# Editing a nanobody against a LytTR-type domain

The target comes from a Bacteroidota HTH LytTR-type domain-containing protein: MNIARTSIKVRDRRGRAVTISAKQILFFEGWSNYSRIFLSKQNGFVSSYTLKEQQEYHPSFWRISRSHLVNPEHIVQMDLHDMHNSWVELSDETRLPVSRRRVKSIVTLSKYFNLALA

The starting binder is a 123-residue nanobody: EVQLVESGGGLVKPGGSLRLSCAASGFTVSTFLMAWFRQAPGKEREFVSAITWGGSTKYARSVKGRFTISRDNAKNSLYLQMNSLRAEDTAVYYCAAIIPDNSDEGLSVKEYWGQGTLVTVSS

The predicted pose of the binder on its target:
């Protein structure tokens, strides 16, 4: 069953437990056997879950590439015109590339979210 | 198995109100994007309204200010309150769930639709 998690427990740089809301998450970034969780460009956490596991826990997020799983609530703009140079822009102005194989699906999803195309 | 069942359609006079319901099973309505679409005879299906998992709402320009989308997580249901109805609102209304299907290999979009409920606005 794909029940979305509304919060996650992480540890900060000092090892203290912190609970963060899934709504605050801009994106996850995969790295080997674990992932990083970004609330902004400057505010991230390390998770022992892989990017694949994160997408199972957050089924509403969009896997825009092998490296990135994005919260669509934070997408403010995107440019999908050129499959070789496609990106989404998040609420903190972070731009993340969309892989070629995923561009068509992101175009489809963006229409339902009524998101601005660049 | 994902199922969406609409109800609440009927005949109403111009200026009247109607409330549509969409009962969902096989998933939780608060997890994914939920939407209403409509299709009038001889026309393409068109977007009416959507609500995201985070609760943000969107409306087609033609219905904004008259229609209100909402959901009830306890009843696992989606609603469309339609006020100030006009003849041009006559259509079959469809509930939809728009679900990304992520993988390491790619991303696909799964669209689940109900069978529709007829709304007729006529004198």
């Amino acid at each position: 069953m794909n029940i979305a998690r509304t919060s996650i427990k992480v540890r900060d740089r000092r090892g203290r437990a912190v609970t963060i809301s899934a709504k605050q998450i801009l994106f996850f970034e995969g790295w080997s056997n674990y992932s990083r969780i970004f609330l902004s460009k400057q505010n991230g956490f390390v998770s022992s879950y892989t990017l694949k596991e994160q997408q199972e826990y957050h089924p509403s997020f969009w896997r825009i590439s092998r490296s990135h799983l994005v919260n669509p609530e934070h997408i403010v703009q995107m440019d999908l015109h050129d499959m070789h140079n496609s990106w989404v822009e998040l609420s903190d102005e972070t731009r993340l590339p969309v892989s070629r194989r995923r561009v068509k699906s992101i175009v489809t999803l963006s229409k339902y979210f009524n998101l601005a195309l660049a | 198995e994902v199922q969406l069942v609409e109800s609440g359609g009927g005949l109403v006079k111009p200026g009247g109100s109607l409330r549509l319901s969409c009962a969902a099973s096989g998933f939780t309505v608060s997890t994914f994007l939920m939407a209403w679409f409509r299709q009038a005879p001889g026309k393409e299906r068109e977007f009416v309204s959507a609500i995201t998992w985070g609760g943000s709402t969107k409306y087609a320009r033609s219905v904004k200010g008259r229609f209100t989308i909402s959901r009830d997580n306890a009843k696992n249901s989606l609603y469309l309150q339609m006020n100030s109805l006009r003849a041009e609102d006559t259509a079959v209304y469809y509930c939809a769930a728009i679900i990304p299907d992520n993988s390491d290999e790619g991303l696909s979009v799964k669209e689940y639709w109900g069978q529709g409920t007829l709304v007729t606005v006529s004198s």

Residues are numbered sequentially along each chain, with no antibody numbering scheme. All structures and binding changes here come from a computational model, and none is measured.

The nanobody's CDR3 loop lies along a target helix carrying Arg101, Arg102, Ser105 and Leu109, and reaches a strand at target Trp62 and Arg63. Several binder side chains gather around target Tyr112, farther along the helix. CDR1 rests on target Pro59, while CDR2 meets target Ser60 and Glu73.

Each design edits the parent sequence, meaning the best one so far, and its edits carry forward only if it improves on that parent.

## CDR3 along the target's helix and strand

The first design changes Gly55 to Arg, Ser56 to Ala, Glu105 to Val and Gly106 to Thr. In the parent, Gly55 has no lasting contact, Ser56 grazes target Glu73, the Glu105 backbone hydrogen-bonds to target Arg101, and Gly106 brushes target Arg102. Together the edits are predicted to weaken binding. The model cannot place this binder reliably, and no single edit can be blamed.

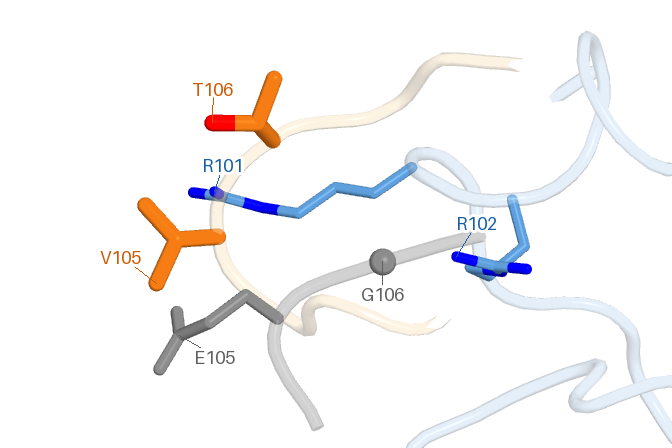
Glu105 to Val and Gly106 to Thr near target Arg101 and Arg102, with old side chains gray, new ones orange and target residues blue. Each close-up shows one of several predicted models, with close polar atoms joined by dashes; the text counts only contacts that most of the models share.

Asn102 to Tyr replaces a residue that sits against target Gln55 and Arg63 and hydrogen-bonds to the backbone of target Phe61 and Arg63. Predicted affinity decreases, and the new pose is uncertain. Asparagine's small amide can both donate and accept hydrogen bonds along an exposed backbone, an arrangement that a tyrosine ring probably cannot copy.

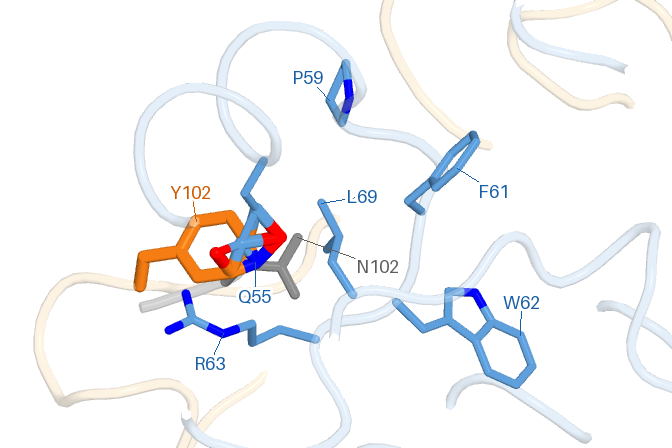
Asn102 to Tyr, with target Gln55, Phe61, Trp62 and Arg63.

Next is Leu107 to Tyr. The leucine nestles among target Arg102, Ser105 and Ile106, and its backbone hydrogen-bonds to that serine. The edit is computed to be unfavorable. No dependable pose emerges, but a long, flat ring may fit poorly where a branched aliphatic side chain sits.

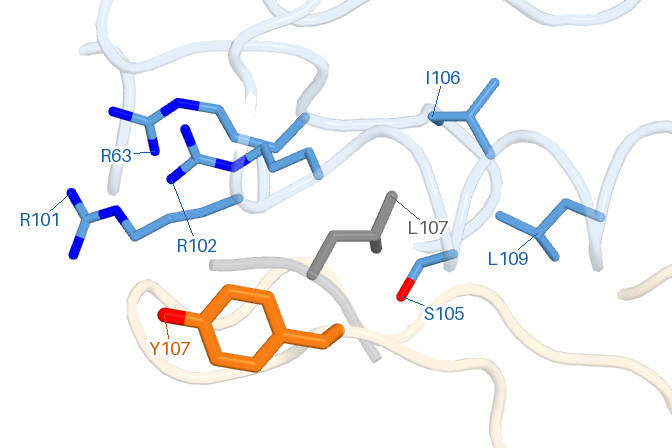
Leu107 to Tyr laid onto the parent's pose, among target Arg102, Ser105 and Ile106.

Val109 to Ser alters a residue lying against target Ser105, Thr108 and Leu109. The result is a predicted loss. The new contacts are unresolved, though serine, being smaller and polar, likely covers this face of the helix less well.

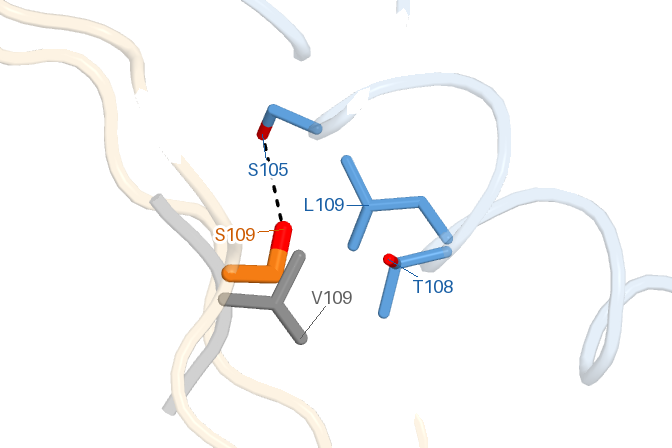
Val109 to Ser beside target Ser105, Thr108 and Leu109.

Gly106 to Leu adds a side chain where the parent only skims target Arg102. The calculation disfavors it and settles on no clear pose. The loop may need glycine's flexibility or small size, which would also fit the earlier design containing threonine here.

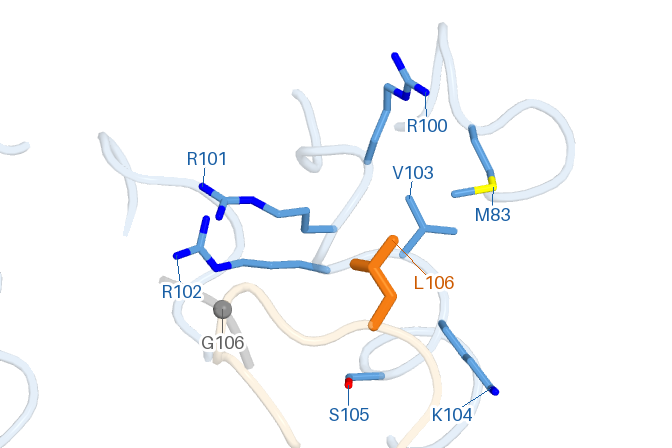
Gly106 to Leu laid onto the parent's pose, near target Arg101, Arg102 and Ser105.

## The helix face out to target Tyr112

One design combines Thr31 to Gln, Gly55 to Gln, Ile98 to Arg and Leu107 to Phe. In the parent, Thr31 touches target Pro59, Gly55 has no regular partner, Ile98 leans on target Tyr112, and Leu107 sits against the helix. Predicted affinity decreases sharply, with no trustworthy pose. Replacing aliphatic contacts with a charge and a ring is a plausible cause, but the edits cannot be separated.

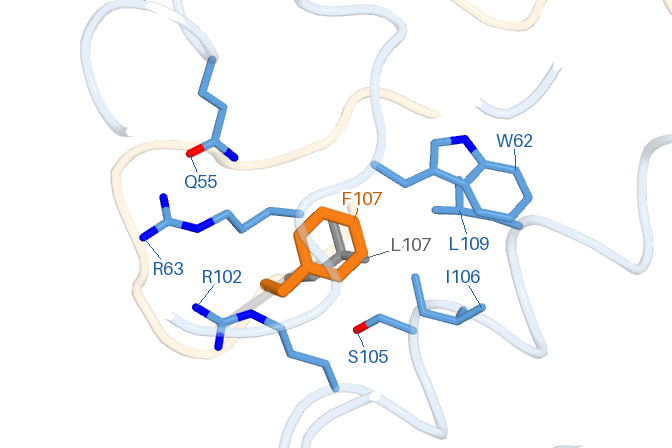
Leu107 to Phe, with target Arg102, Ser105, Ile106 and Leu109.

Another makes Ala50 to Lys, Ile98 to Gly, Ser108 to Arg and Val109 to Ile. Ala50 and Ser108 lightly touch target Tyr112 and Ser105, respectively, while Ile98 and Val109 lie against the helix. This set is computed to be strongly unfavorable, and its placement is unclear. Stripping a side chain from beside target Tyr112 could contribute, as could bringing positive charges toward an already basic surface.

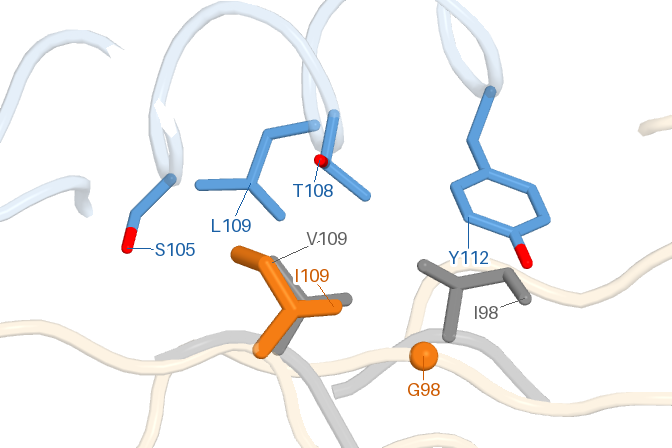
Val109 to Ile and Ile98 to Gly along target Ser105, Thr108, Leu109 and Tyr112.

Val109 to His revisits the contact with target Ser105, Thr108 and Leu109. It is predicted to weaken binding, and the model offers no firm geometry. Since both a smaller and a larger polar residue fall short, valine's compact, nonpolar shape seems to matter.

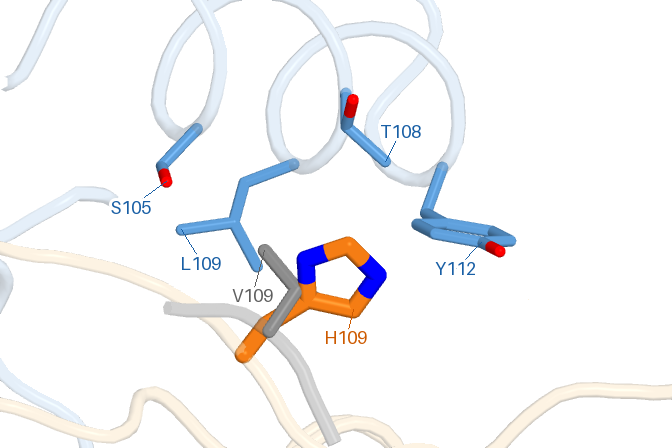
Val109 to His near target Ser105, Thr108, Leu109 and Tyr112.

## The target's Pro59 loop and aromatic patch

In CDR2, Trp53 to Ser replaces a large ring that contacts target Ala22, Ser60 and Phe61 and hydrogen-bonds to that serine. The outcome is a large predicted gain, and this design becomes the parent sequence. Ser53 makes only glancing contact with target Ser60 and Glu73, so its own contacts do not explain the improvement. Perhaps tryptophan's bulk keeps the rest of CDR2 from settling against the target. A side chain can touch a lot of surface and still be a poor fit.

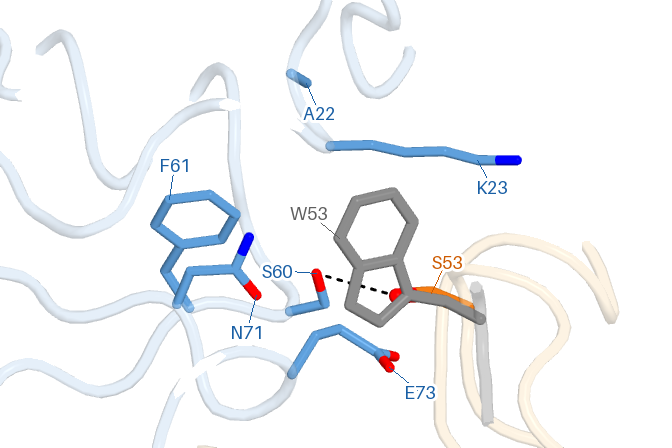
Trp53 to Ser, with target Ala22, Ser60, Phe61 and Glu73.

On this parent come Phe32 to Trp, Leu33 to Asp, Ile98 to Met and Leu107 to Asp. Phe32 rests on target Pro59, Leu33 on target Tyr112 and Phe113, Ile98 on that same tyrosine, and Leu107 on the helix around target Ile106. The combination is strongly disfavored by the calculation and yields no reliable pose. Burying a carboxylate costs it its surrounding water, so the aspartates are reasonable suspects, although neither is tested alone.

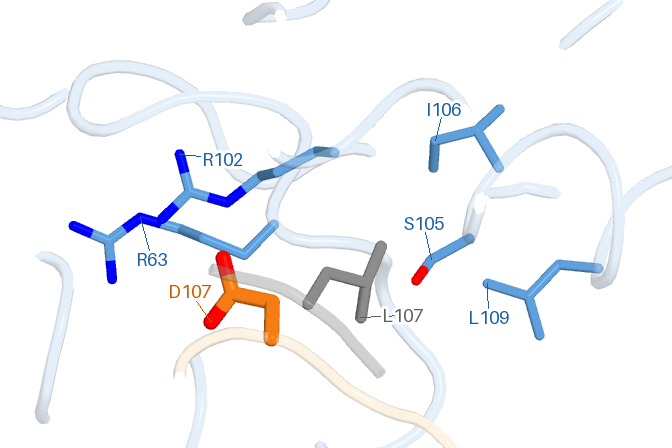
Leu107 to Asp laid onto the parent's pose, among target Arg102, Ser105 and Ile106.

## CDR3 and the target's arginines

Asp104 to Gln neutralizes a residue that forms a salt bridge with target Arg63 and hydrogen-bonds through its backbone to target Arg102. Predicted affinity decreases. Gln104 holds no consistent contact, although the backbone of binder Asn102 gains a hydrogen bond to target Gln55. The negative charge probably helps hold this part of the loop near the target.

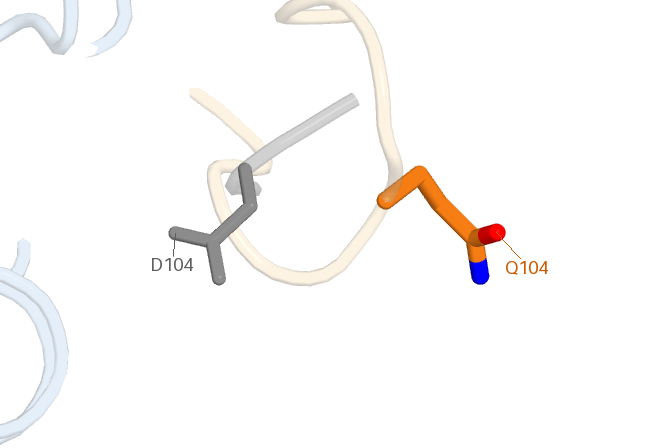
Asp104 to Gln, with the parent binder laid onto the new pose.

Asp104 to Glu starts from the same contacts with target Arg63 and Arg102 and lengthens the side chain by one carbon. It is predicted to strengthen binding, and Glu104 joins Ser53 in the parent sequence. The backbone bond to target Arg102 survives, but the salt bridge does not. Glutamate and glutamine are nearly the same size, so their opposite outcomes point to charge, perhaps a diffuse attraction to target Lys52, Arg63, Arg66 and Arg102. The contacts at this position leave glutamate's advantage over aspartate unexplained.

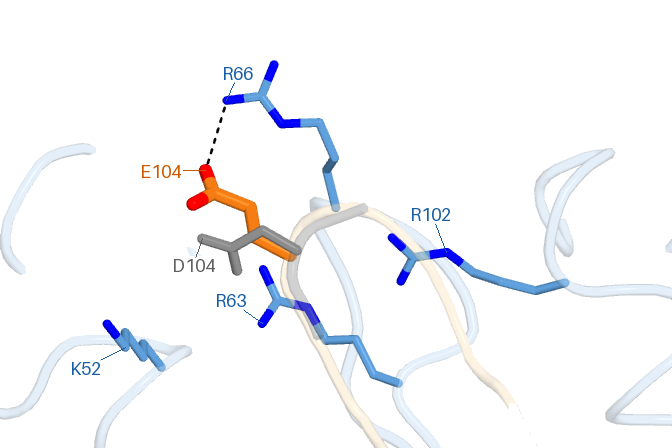
Asp104 to Glu, with target Lys52, Arg63, Arg66 and Arg102.

Ser108 to Asp changes a residue that just grazes target Ser105. The result is a large predicted loss. Asp108 grazes the same serine, but distant contacts shift. Binder Phe47 leaves target Tyr112, and the backbones of Gly54 and Thr57 lose their hydrogen bonds to target Glu73 and Asn114, respectively. In exchange, binder Thr52 and Ser56 gain contacts with target Glu73, and Pro100 with target Leu109. This suggests that the whole binder sits differently, for reasons the local contact does not reveal.

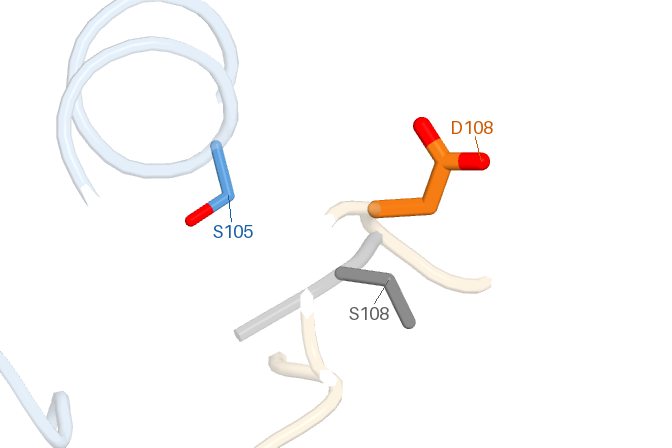
Ser108 to Asp beside target Ser105.

## Across the CDRs, from target Pro59 to Asn114

The next design spans all three loops with Thr31 to Gln, Leu33 to Met, Thr57 to Leu and Pro100 to Tyr. In the current parent, Thr31 skims target Ala4, Pro59 and Ser60, and Leu33 contacts target Tyr112 and Phe113. The Thr57 backbone bonds to target Asn114, while Pro100 lies against target Ser60 and Trp62. The edits are predicted to weaken binding greatly, leaving the pose in doubt. Losing proline's rigidity might reshape CDR3, though any of the edits could contribute.

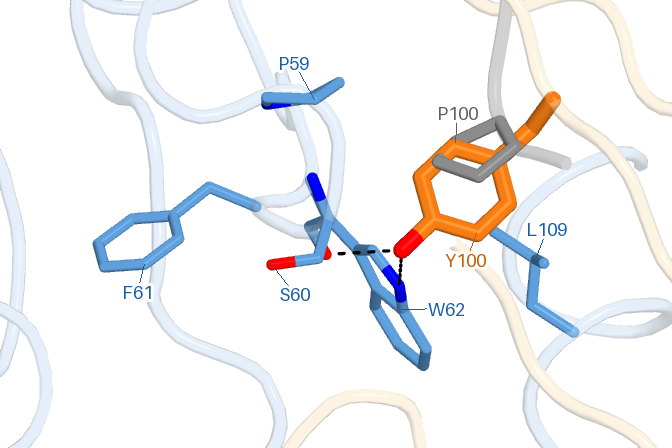
Pro100 to Tyr, with target Pro59, Ser60, Trp62 and Leu109.

Glu105 to Arg reverses the charge of a residue now only lightly touching target Arg101 and Arg102. It is computed to be highly unfavorable. The Arg105 backbone bonds to target Arg101, and binder Pro100 and Glu111 gain contacts with target Leu109 and Tyr112, respectively. However, Phe47 comes off target Tyr112, Thr57 loses its bond to target Asn114, and Lys58 loses its bond to the backbone of target Lys111. Repulsion from the target's arginines may drive the rearrangement.

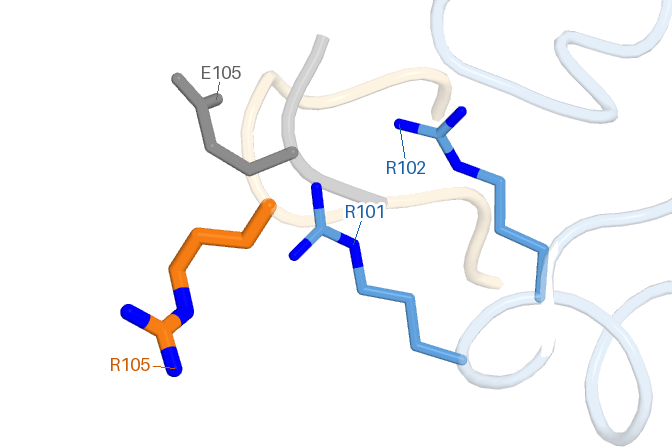
Glu105 to Arg near target Arg101 and Arg102.

Lys58 to Tyr edits a CDR2 residue that hydrogen-bonds to the backbone of target Lys111 and Phe113 while lying along target Tyr112 and Asn114. Predicted affinity falls steeply. Tyr58 rests only on target Phe113, and binder Phe47, Thr57 and Asn102 lose contacts as Thr52, Ser56 and Glu111 gain them. Lysine's flexible, positive tip likely suits the backbone carbonyls exposed at the end of the helix in a way that tyrosine cannot match.

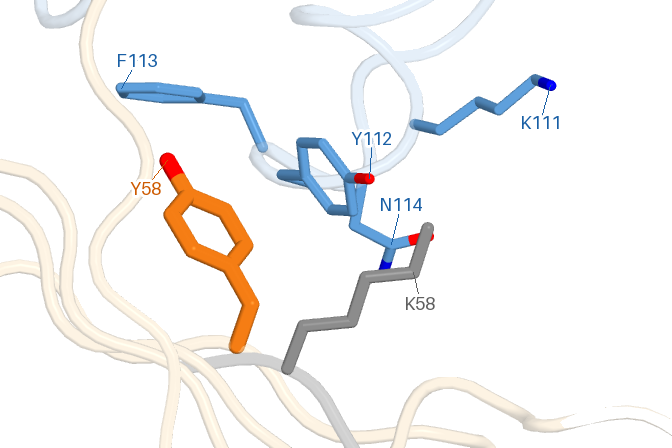
Lys58 to Tyr, with target Lys111, Tyr112, Phe113 and Asn114.

Phe32 to Tyr adds a hydroxyl to the ring resting on target Pro59. The calculation disfavors it. Tyr32 keeps that contact, but binder Phe47, Thr57 and Lys58 lose interactions around target Tyr112, while Thr52, Ser56 and Glu111 again gain others. The local packing offers no explanation, though the recurring exchange suggests a less favorable seating of the binder.

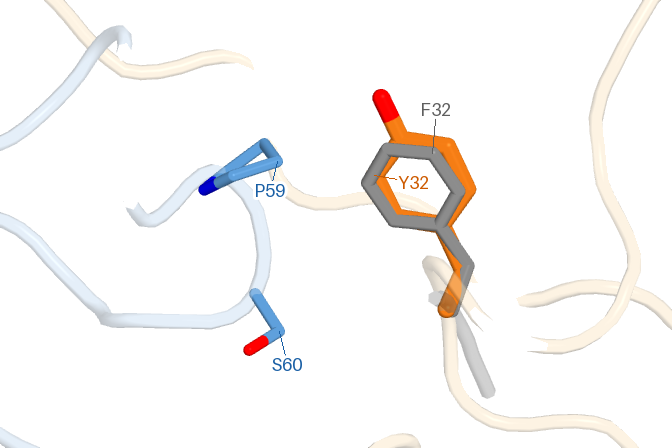
Phe32 to Tyr beside target Pro59 and Ser60.

Thr31 to Val, Asp101 to Leu, Ser108 to Asp and Glu111 to Trp arrive together. In the parent, Thr31 brushes target Ala4, Pro59 and Ser60, Ser108 grazes target Ser105, and neither Asp101 nor Glu111 has a stable partner on the target. The combination is favored by the calculation, and all four edits are kept.

Val31 now packs against target Ala4 and Pro59, and Trp111 against target Tyr112. Leu101 makes no lasting contact, and Asp108 only grazes target Ser105. New hydrogen bonds link binder Ser53 to target Glu73 and the Gly106 backbone to target Arg102. Added nonpolar packing is a plausible reason for the predicted gain, but no edit can take the credit alone. Asp108, strongly disfavored by itself, may be either tolerated or outweighed in this company.

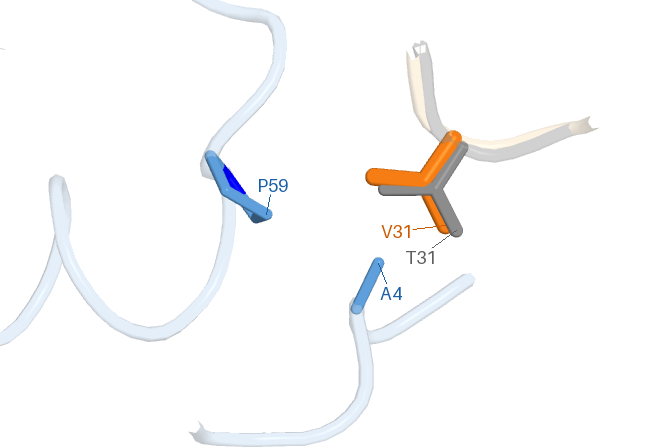
Thr31 to Val, with target Ala4 and Pro59.

## The interface as a whole

The best design overall carries Thr31 to Val, Trp53 to Ser, Asp101 to Leu, Asp104 to Glu, Ser108 to Asp and Glu111 to Trp. Its interface is modelled with confidence, and it represents a large predicted gain over the start.

Its sequence is: EVQLVESGGGLVKPGGSLRLSCAASGFTVSVFLMAWFRQAPGKEREFVSAITSGGSTKYARSVKGRFTISRDNAKNSLYLQMNSLRAEDTAVYYCAAIIPLNSEEGLDVKWYWGQGTLVTVSS

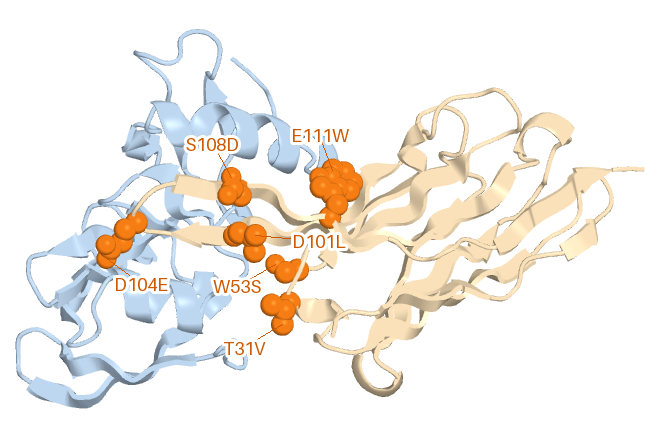
The final complex, with the target pale blue, the binder pale orange and the side chains that differ from the start as orange spheres.

Along the target's helix and strand, the predictions favor a CDR3 with aliphatic Leu107 and Val109, a flexible Gly106, and the small amide of Asn102 bonded to the target backbone. Near the target's arginines, they favor glutamate at binder positions 104 and 105.

Around target Tyr112, the favored design gathers nonpolar and aromatic binder side chains: Leu33, Phe37, Phe47, Ile98 and Trp111. Beside them, binder Lys58 and the Thr57 backbone hydrogen-bond at the end of the helix. A small Ser53 is preferred to tryptophan where CDR2 meets target Glu73, and binder Val31 and Phe32 cover target Pro59. Support for Val31 and Trp111 comes only from a combined design.

The calculations argue against rings or charge at binder position 107, polar replacements at 109, added bulk at 102 or 106, a neutral amide at 104, a positive charge at 105, and tyrosine at 32 or 58. They also give reason to check the whole interface after each edit, since several disfavored designs keep their local contacts while losing those of binder Phe47 and Thr57.